Nanobody design against Arabidopsis LURP-one-related 7

The target is Protein LURP-one-related 7 from Arabidopsis thaliana, possibly a single domain of it: MADSETPYHPDPEDLRRIPVDLFASKKLPGLSSGDLGFADSSEHLVFILRKSSSSLKSLLDSSGVPLFSISRLHNGVWELHKGDVEKRKDLVLTVKRTSKRFSKTESEVSFAGESSENLVIKGVPFQKSCTIYSQDSIVAQTSLMYKLRQIYVGRSKFRLTIFPGSIDHSLVVAMVAIFLQG

Its site spans strands, loops and a short stretch of helix, and mixes charged, polar and hydrophobic residues.

The starting binder is a 121-residue nanobody: ELQLVESGGGLVQAGGSLTVSCAASGFTFDDYAMGWSRQAPGKERELVAGITSGGSTYYADTVKGRFTISRDNAKNTLYLQMNSLKPEDTAMYYCAADTYFGEYWSDFDYWGQGTQVTVSG

Here is the predicted structure of the unmutated complex.
């Protein structure tokens, strides 16, 4: 855990910054049944997605503390609020599908508040494919883990690569979770 | 107890149309990603179409523009409308469901017993 000792002093690689990978899986050490975990390359949990209902989910940190609540409105728009599902606070962003053609879907992320640049998410939700764009730049991208013949349903994973930038990783994970649901 | 029962298969001439259905029971249908796979004799199983709980769809390139997947959550029923059928579409068609954030995963936990579609040239 050497590079983690660091409020504070970026290692030499920070000048060129490299992408961060998170690995999504339904089966990870410390993960409760029914949850989706996002882990680092050592399988240490970083975020947990927990379903409260078909239209309401929580994004939690590795200790199980609620970071955001994710809700789907009747009109199909998704909302992300700070805090617990029971104590929802500020609206952070909304996600709205803007295009659907066969398998391909596009959605727009609108941040609450002023002057925030909207993001675009493109992909194929069913195939766990999505890429988040800020104008011409890629913020994050999913990719499927290579399929080994001994790997079965329910153990399928995908990788989320978050490229260097100003957007908080928990927000990126929340946006991916929303887009892949639908 | 989750159950998936396919119906609507049969013999159809090339260029024709057919709709197959899948009745689902024993679970909250709305929460599941659903899909259709097919397997022709001597070939590997192929995912044909999928639909998330939120309604986003997927189609294999071999059926794009000809097949349409849909779901009726009120009737707990999944559909596959197949148009412009070709002899190559002849296969056993299987309904499938995925339980965990299943709308995110391509591999399915549950399968029906299948319904035969035969397209004669």
């Amino acid at each position: 855990m050497a590079d983690s000792e660091t409020p504070y002093h970026p290692d030499p690689e920070d000048l060129r910054r490299i992408p961060v990978d998170l690995f999504a899986s339904k089966k990870l050490p410390g993960l409760s049944s029914g949850d989706l975990g996002f882990a680092d390359s050592s399988e240490h949990l970083v975020f947990i997605l927990r379903k409260s209902s078909s239209s309401l989910k929580s994004l939690l940190d590795s200790s199980g503390v609620p970071l955001f609540s994710i809700s789907r409105l009747h009109n199909g728009v998704w909302e992300l609020h700070k805090g617990d599902v029971e104590k929802r606070k500020d609206l952070v962003l909304t996600v709205k599908r803007t295009s659907k053609r066969f398998s391909k879907t596009e959605s727009e992320v609108s941040f609450a508040g002023e002057s925030s640049e909207n993001l675009v998410i493109k992909g194929v939700p069913f195939q766990k494919s999505c890429t988040i764009y800020s104008q011409d730049s890629i913020v994050a991208q999913t990719s499927l883990m290579y399929k080994l013949r001994q790997i079965y349903v329910g153990r399928s994973k995908f990788r989320l690569t978050i490229f260097p930038g100003s957007i908080d990783h928990s927000l990126v994970v929340a946006m991916v979770a929303i887009f892949l649901q639908g | 107890e989750l159950q998936l029962v396919e119906s609507g298969g049969g013999l159809v001439q090339a260029g024709g149309s057919l709709t197959v259905s899948c009745a689902a029971s024993g679970f909250t249908f709305d929460d599941y990603a659903m899909g259709w796979s097919r397997q022709a004799p001597g070939k590997e199983r192929e995912l044909v179409a999928g639909i998330t709980s939120g309604g986003s769809t997927y189609y294999a390139d071999t059926v794009k523009g000809r097949f349409t997947i849909s779901r009726d959550n009120a009737k707990n029923t999944l559909y596959l409308q197949m148009n412009s059928l070709k002899p190559e579409d002849t296969a056993m068609y299987y309904c499938a469901a995925d339980t965990y954030f299943g709308e995110y995963w391509s591999d399915f936990d549950y399968w029906g017993q299948g319904t035969q579609v035969t397209v004669s040239g």

All structures here come from a model, and the effects on binding are predicted from those interfaces rather than measured. Numbering is sequential along each chain, without an antibody scheme. Each round makes replacements in the template, the best binder so far. CDR1, CDR2 and CDR3 are the binder's recognition loops.

1. Q: How does the starting design respond to p.Gly54Asp and p.Thr57Leu in CDR2, with p.Phe101Met in CDR3? A: The variant ranks lower, so the start remains the template. Neither design is placed reliably on the target, so contacts cannot explain the drop.

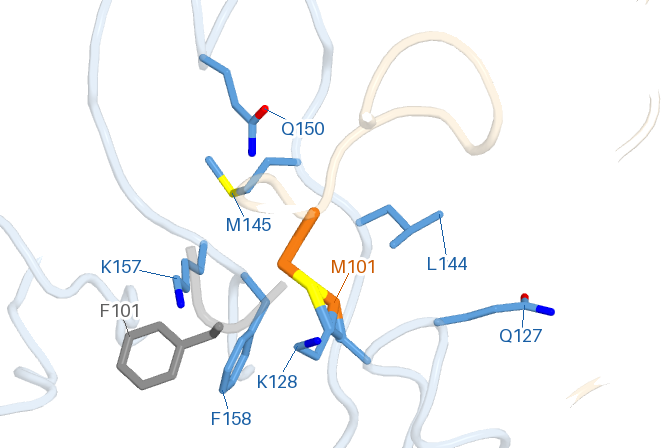
The p.Phe101Met replacement near target Lys128 and Phe158, with the old binder overlaid on the new pose, the old side chain gray, the new orange and target residues blue. The close-ups each come from a single predicted structure, whose polar contacts are dashed; the text counts only contacts that most of the models share.

2. Q: What comes of p.Ser56Gln and p.Thr57Arg in CDR2, with p.Asp109Gln in CDR3? A: The set is predicted to be damaging and is discarded. It makes the binder more positive, but with the pose still uncertain, no particular repulsion can be blamed.

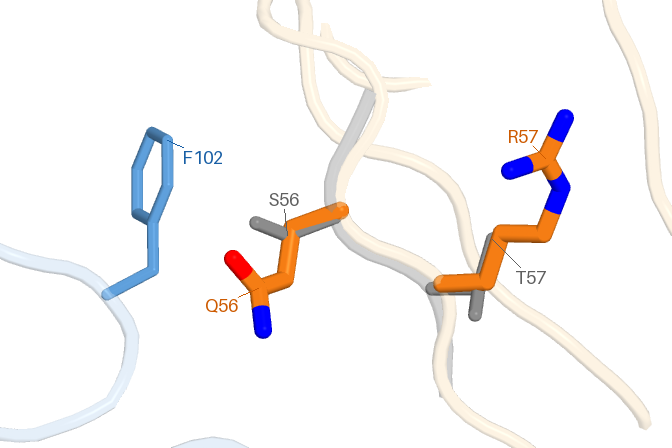
The p.Ser56Gln and p.Thr57Arg replacements near target Phe102, with the old binder overlaid on the new pose.

3. Q: How do p.Thr99Glu, p.Glu103Ser and p.Tyr104Glu fare in CDR3? A: The variant ranks far higher and becomes the template. A credible pose now emerges: binder Glu99 rests against target Lys51 and hydrogen-bonds through its backbone to Lys57. Binder Glu104 forms a salt bridge with target Lys147, while binder Ser103 only grazes target Phe126 and Lys128. Extra negative charge plausibly suits this lysine-rich surface, though no single replacement can take the credit.

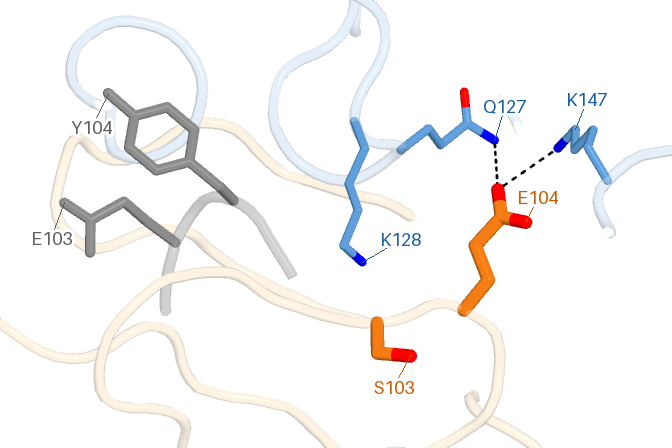
The p.Tyr104Glu and p.Glu103Ser replacements near target Lys128 and Lys147, with the old binder overlaid on the new pose.

4. Q: What follows from p.Glu99Gln, p.Ser103Glu, p.Glu104Trp, p.Trp105Ser and p.Ser106Gly in CDR3? A: Together they are predicted to be advantageous, and all are kept. Binder Gln99 preserves its predecessor's contacts without the charge. The restored Glu103 pairs with target Lys26 and hydrogen-bonds to Ser156, while Trp104 trades the bridge to target Lys147 for hydrophobic contact with Leu144. Binder Ser105 and Gly106 make little or no contact. Better placement of the loop's acid may contribute.

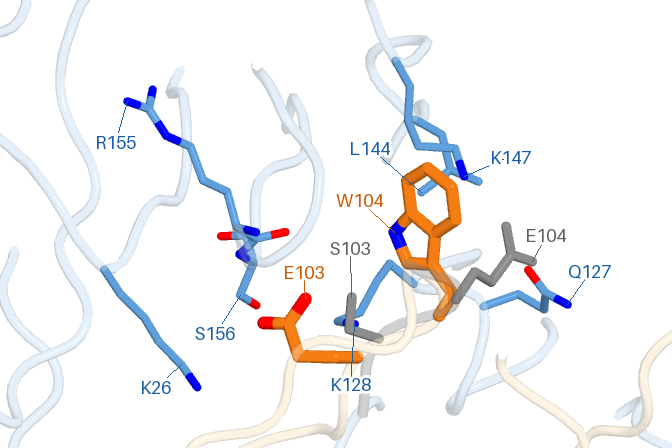
The p.Glu104Trp and p.Ser103Glu replacements near target Lys26, Leu144, Lys147 and Ser156.

5. Q: What does p.Gln99Leu do alone? A: It is predicted to be deleterious, so Gln99 stays. Glutamine lies against target Lys51 and makes a backbone hydrogen bond to Lys57, whereas leucine meets target Gly34 instead. Hydrogen bonds from CDR1 and CDR2 to target Arg72, Arg97 and Thr105 also disappear. The branched, nonpolar side chain seems to shift how the binder sits.

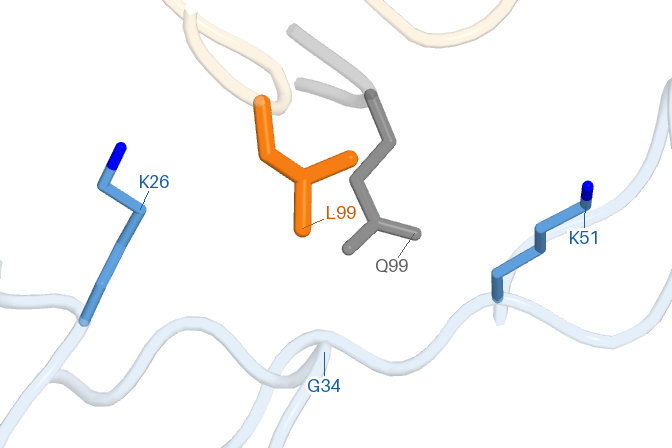
The p.Gln99Leu replacement near target Lys26, Gly34 and Lys51.

6. Q: Where do p.Ile51Met and p.Tyr58Arg in CDR2 leave the design? A: It ranks lower, and the template stands. Binder position 51 still only brushes target Phe126, and Arg58 contacts target Phe126 and Gln127 as tyrosine does. Elsewhere, salt bridges appear, but binder Thr52 leaves target Pro125 and binder Arg71 approaches the like-charged target Arg72. An aromatic ring may suit this patch better than another positive charge.

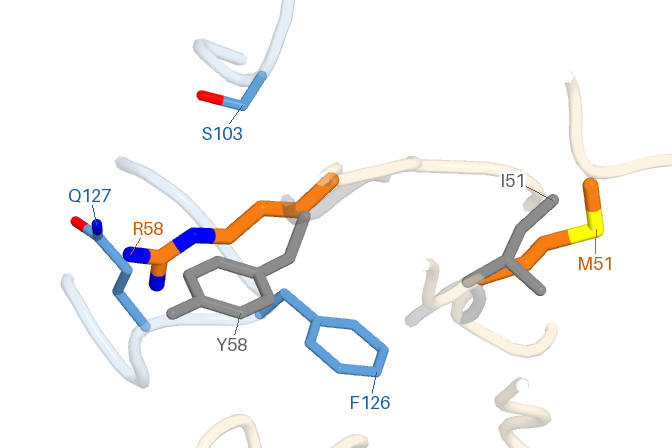
The p.Tyr58Arg and p.Ile51Met replacements near target Phe126 and Gln127.

7. Q: What is the effect of p.Ser53Glu in CDR2 with p.Trp104Tyr in CDR3? A: The pair is predicted to be slightly beneficial and enters the template. Binder Ser53 offers only hydrogen bonds, whereas the longer, charged Glu53 forms salt bridges with target Lys57 and Arg72 and leans on Trp78. Binder position 104 moves from target Leu144 to Gln127, and Glu103 gains a bridge to target Lys128. Hydrogen bonds lost elsewhere may offset some of this charge pairing.

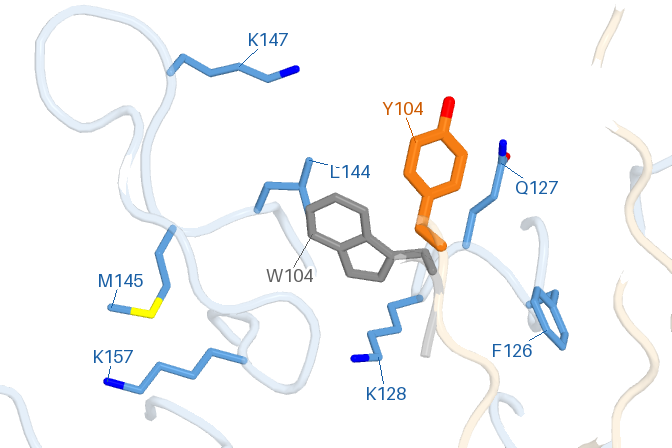
The p.Trp104Tyr replacement near target Gln127, Lys128 and Leu144.

8. Q: How do p.Ser56Asn in CDR2 and p.Tyr100Trp in CDR3 compare with the template? A: The combination is predicted to be neutral and is not kept. Binder Asn56 adds hydrogen bonds to target Arg97, Lys100 and Thr105. The larger ring of binder Trp100 extends tyrosine's packing to target Lys26, Arg50 and Lys57, but lacks its hydrogen bond to the Lys51 backbone. Binder Glu53 also loses its bridge to target Arg72, so gains and losses may cancel.

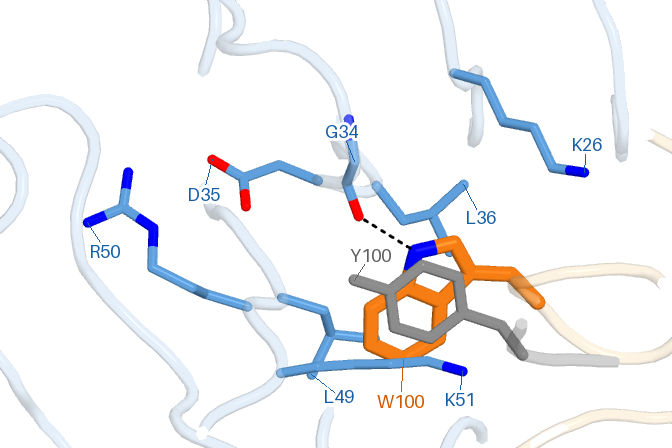
The p.Tyr100Trp replacement near target Lys26, Leu36, Leu49 and Arg50.

9. Q: What happens when p.Phe27Arg in CDR1 accompanies p.Tyr100Trp? A: The design ranks about level, leaving the template unchanged. Neither residue at binder position 27 touches the target consistently. Trp100 again covers more surface around target Leu36 and Leu49, while binder Glu103 loses its bridge to target Lys128. Broader contact need not mean stronger predicted binding.

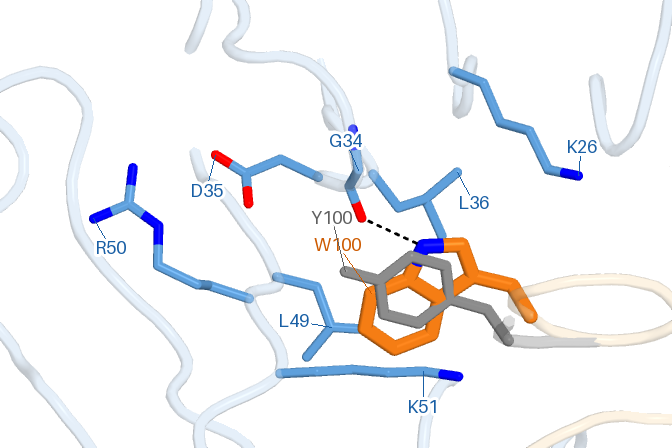
The p.Tyr100Trp replacement near target Gly34, Leu36, Leu49 and Lys51.

10. Q: What about p.Tyr100Trp with p.Glu103Tyr? A: This pair is predicted to be damaging and is dropped. Binder Tyr103 lies against target Lys26, Lys128 and Ser156 and hydrogen-bonds to the last, but cannot reproduce glutamate's salt bridge with Lys128. Since Trp100 packs much as in the neutral rounds, the change at 103 is the likelier cause.

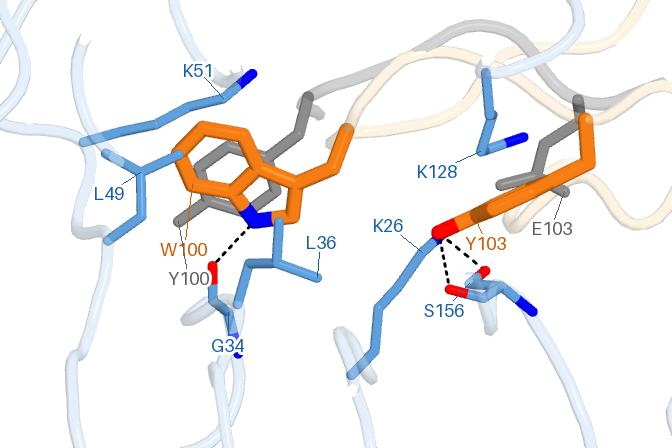
The p.Tyr100Trp and p.Glu103Tyr replacements near target Lys26, Leu36, Lys128 and Ser156.

11. Q: And p.Tyr100Trp with p.Glu103Met? A: The variant ranks far lower and is set aside. Binder Met103 touches target Lys128 and Ser156 with neither a salt bridge nor tyrosine's hydrogen bonds, and binder Tyr104 leaves target Gln127. Trp100 sits as in the previous round, suggesting that a nonpolar residue at 103 fits these polar surroundings poorly.

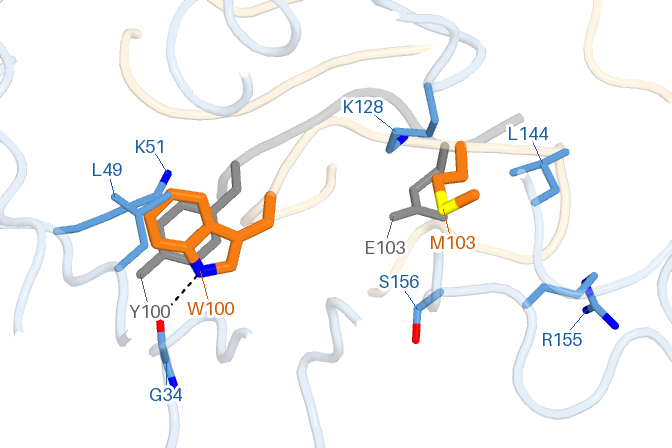
The p.Tyr100Trp and p.Glu103Met replacements near target Leu49, Lys51, Lys128 and Ser156.

12. Q: How does p.Asp98Glu in CDR3 fare with p.Tyr100Trp? A: The pair is predicted to be advantageous, giving a new template. Binder Glu98 keeps aspartate's bridge to target Lys26, and Trp100 makes its broad contacts. Binder Asp31 gains a bridge to target Lys57, and Gln99 a hydrogen bond to the backbone of target Gly34. The longer acid may help this loop settle around tryptophan, although neither replacement is tested alone.

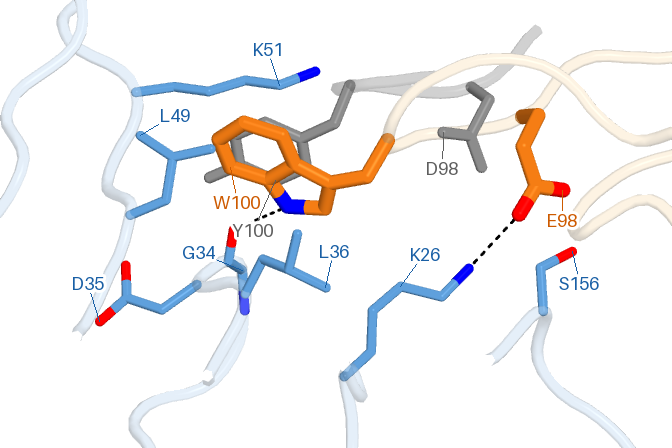
The p.Tyr100Trp and p.Asp98Glu replacements near target Lys26, Gly34 and Leu36.

13. Q: What results from p.Ala33Ser in CDR1 with p.Glu98Asp? A: The design ranks slightly lower and is not adopted. Binder position 33 still just skims target Phe126, and the shorter acid still reaches target Lys26. However, the Asp31 bridge and Gln99 hydrogen bond that the binder gains in round 12 vanish, so the small cost may be indirect.

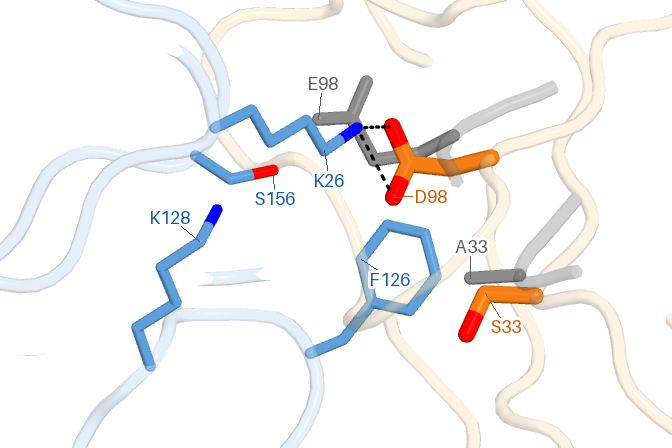
The p.Glu98Asp and p.Ala33Ser replacements near target Lys26 and Phe126.

14. Q: How do p.Phe27Ser and p.Thr28Ile in CDR1 combine with p.Glu98Asp? A: They are predicted to be deleterious, and the template holds. Binder Ser27 makes no lasting contact, and Ile28 only grazes target Ser53 and Ser55. Asp98 pairs with target Lys157 as well as Lys26, yet the same binder Asp31 and Gln99 interactions disappear. The contacts do not clearly explain the larger drop than in round 13.

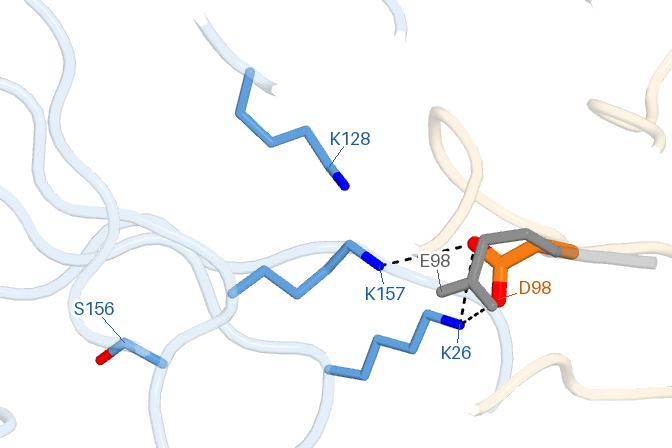
The p.Glu98Asp replacement near target Lys26 and Lys157.

15. Q: What comes of p.Phe27Arg, p.Asp31Glu and p.Gly35Ala in CDR1, with p.Glu98Asp and p.Tyr104Trp in CDR3? A: The set is predicted to be slightly beneficial and is carried forward. Where binder Tyr104 meets only target Gln127, Trp104 nestles among target Ala24, Lys26, Leu36, Lys128, Ser156, Lys157 and Phe158. Hydrophobic side chains and lysine stems plausibly suit its broad ring. Binder Arg27 and Ala35 make little or no contact, Asp98 keeps its salt bridge, and positions 31 and 103 lose theirs. The new packing may narrowly outweigh those losses, but its share is not isolated.

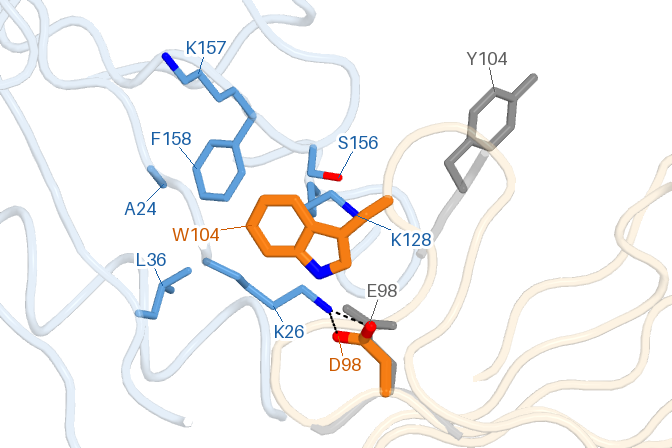
The p.Tyr104Trp and p.Glu98Asp replacements near target Lys26, Leu36 and Phe158, with the old binder overlaid on the new pose.

16. Q: What do p.Trp104Gln and p.Ser105Tyr do in CDR3? A: They are predicted to be tolerated, with about the same rank, and the template stays. Binder Gln104 leaves tryptophan's pocket for target Gln127 and Leu144. Binder position 105 exchanges contact with target Arg155 for packing against Leu144 and Tyr146. The new aromatic ring may compensate for the one removed.

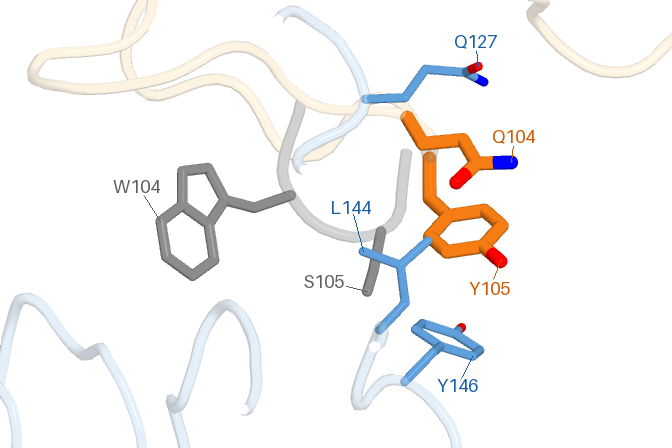
The p.Trp104Gln and p.Ser105Tyr replacements near target Gln127, Leu144 and Tyr146, with the old binder overlaid on the new pose.

17. Q: How does p.Glu31Asp in CDR1 fare with p.Gln99Thr in CDR3? A: The variant ranks slightly lower and is passed over. Both positions keep their backbone hydrogen bonds to target Lys51 and add packing there, and Asp31 also forms a salt bridge with it. However, binder Trp100 loses target Lys26 and Trp104 loses target Ala24, hinting that local gains come at the expense of CDR3's fit.

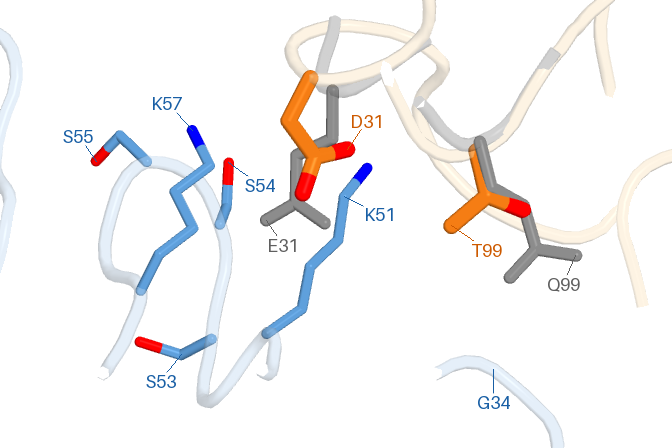
The p.Glu31Asp and p.Gln99Thr replacements near target Gly34, Lys51 and Lys57.

18. Q: What is the effect of p.Glu31Asp with p.Glu53Gln in CDR2? A: The pair is predicted to be damaging and is not kept. Binder Gln53 retains backbone hydrogen bonds to target Arg72 and Gln181 but loses the salt bridges to Lys57 and Arg72. Binder Asp31 and Asp30 pick up those partners without restoring the rank. Because glutamine is close to glutamate in size, the charge at 53 probably matters, though Asp31 may share the blame.

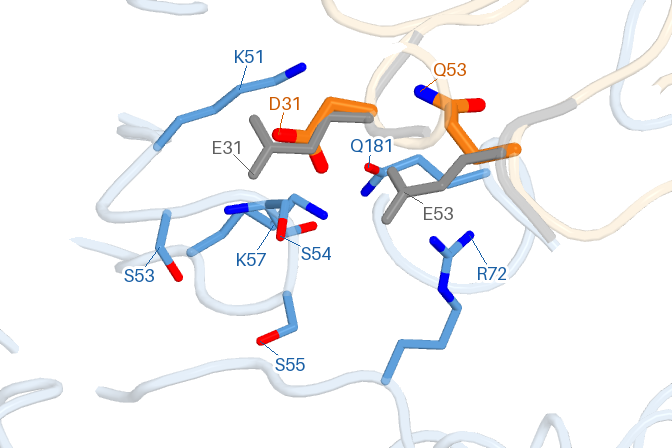
The p.Glu31Asp and p.Glu53Gln replacements near target Lys57, Arg72 and Gln181.

The best design overall is the template from round 15, which ranks far higher than the start and has a confidently predicted interface. It carries p.Phe27Arg, p.Asp31Glu, p.Gly35Ala, p.Ser53Glu, p.Thr99Gln, p.Tyr100Trp, p.Tyr104Trp, p.Trp105Ser and p.Ser106Gly.

Its sequence is: ELQLVESGGGLVQAGGSLTVSCAASGRTFDEYAMAWSRQAPGKERELVAGITEGGSTYYADTVKGRFTISRDNAKNTLYLQMNSLKPEDTAMYYCAADQWFGEWSGDFDYWGQGTQVTVSG

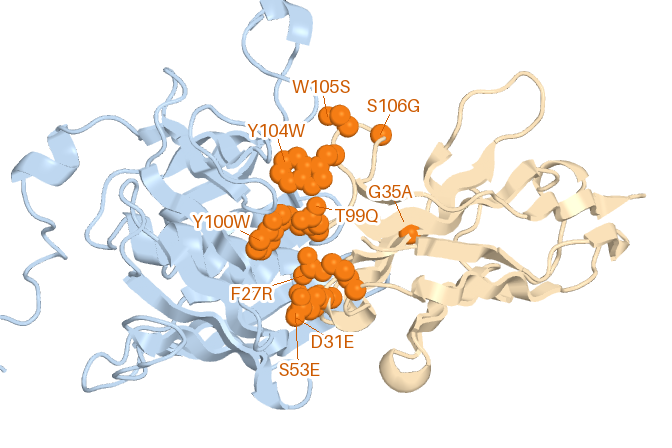
The final complex, with the target pale blue, the binder pale orange and side chains that differ from the start as orange spheres.

Against this target, the predictions favor acids placed beside basic residues. Binder Glu53 pairs with target Lys57 and Arg72, and binder Asp98 and Asp109 with target Lys26. Glutamate is also favored at binder position 103, although its final contact with target Lys128 is through its backbone. At position 99, polar glutamine is preferred to leucine.

The predictions also favor aromatic packing. Binder Trp100 covers target Leu36 and Leu49, and Phe101 meets target Phe158, Ala177 and Leu180. Trp104 fills the pocket by target Ala24, though Gln104 with Tyr105 serves about as well. Binder Leu47, Thr52, Tyr58 and Phe108 surround target Phe126, while CDR2 hydrogen-bonds to the backbone of target Gln181 and Gly182.

The changes to avoid are leucine at binder position 99 and, judging from combined replacements, glutamine at 53, arginine at 58, and tyrosine or especially methionine at 103. Added contacts often fail to improve predicted binding when others are lost, so each replacement is best judged across the whole interface.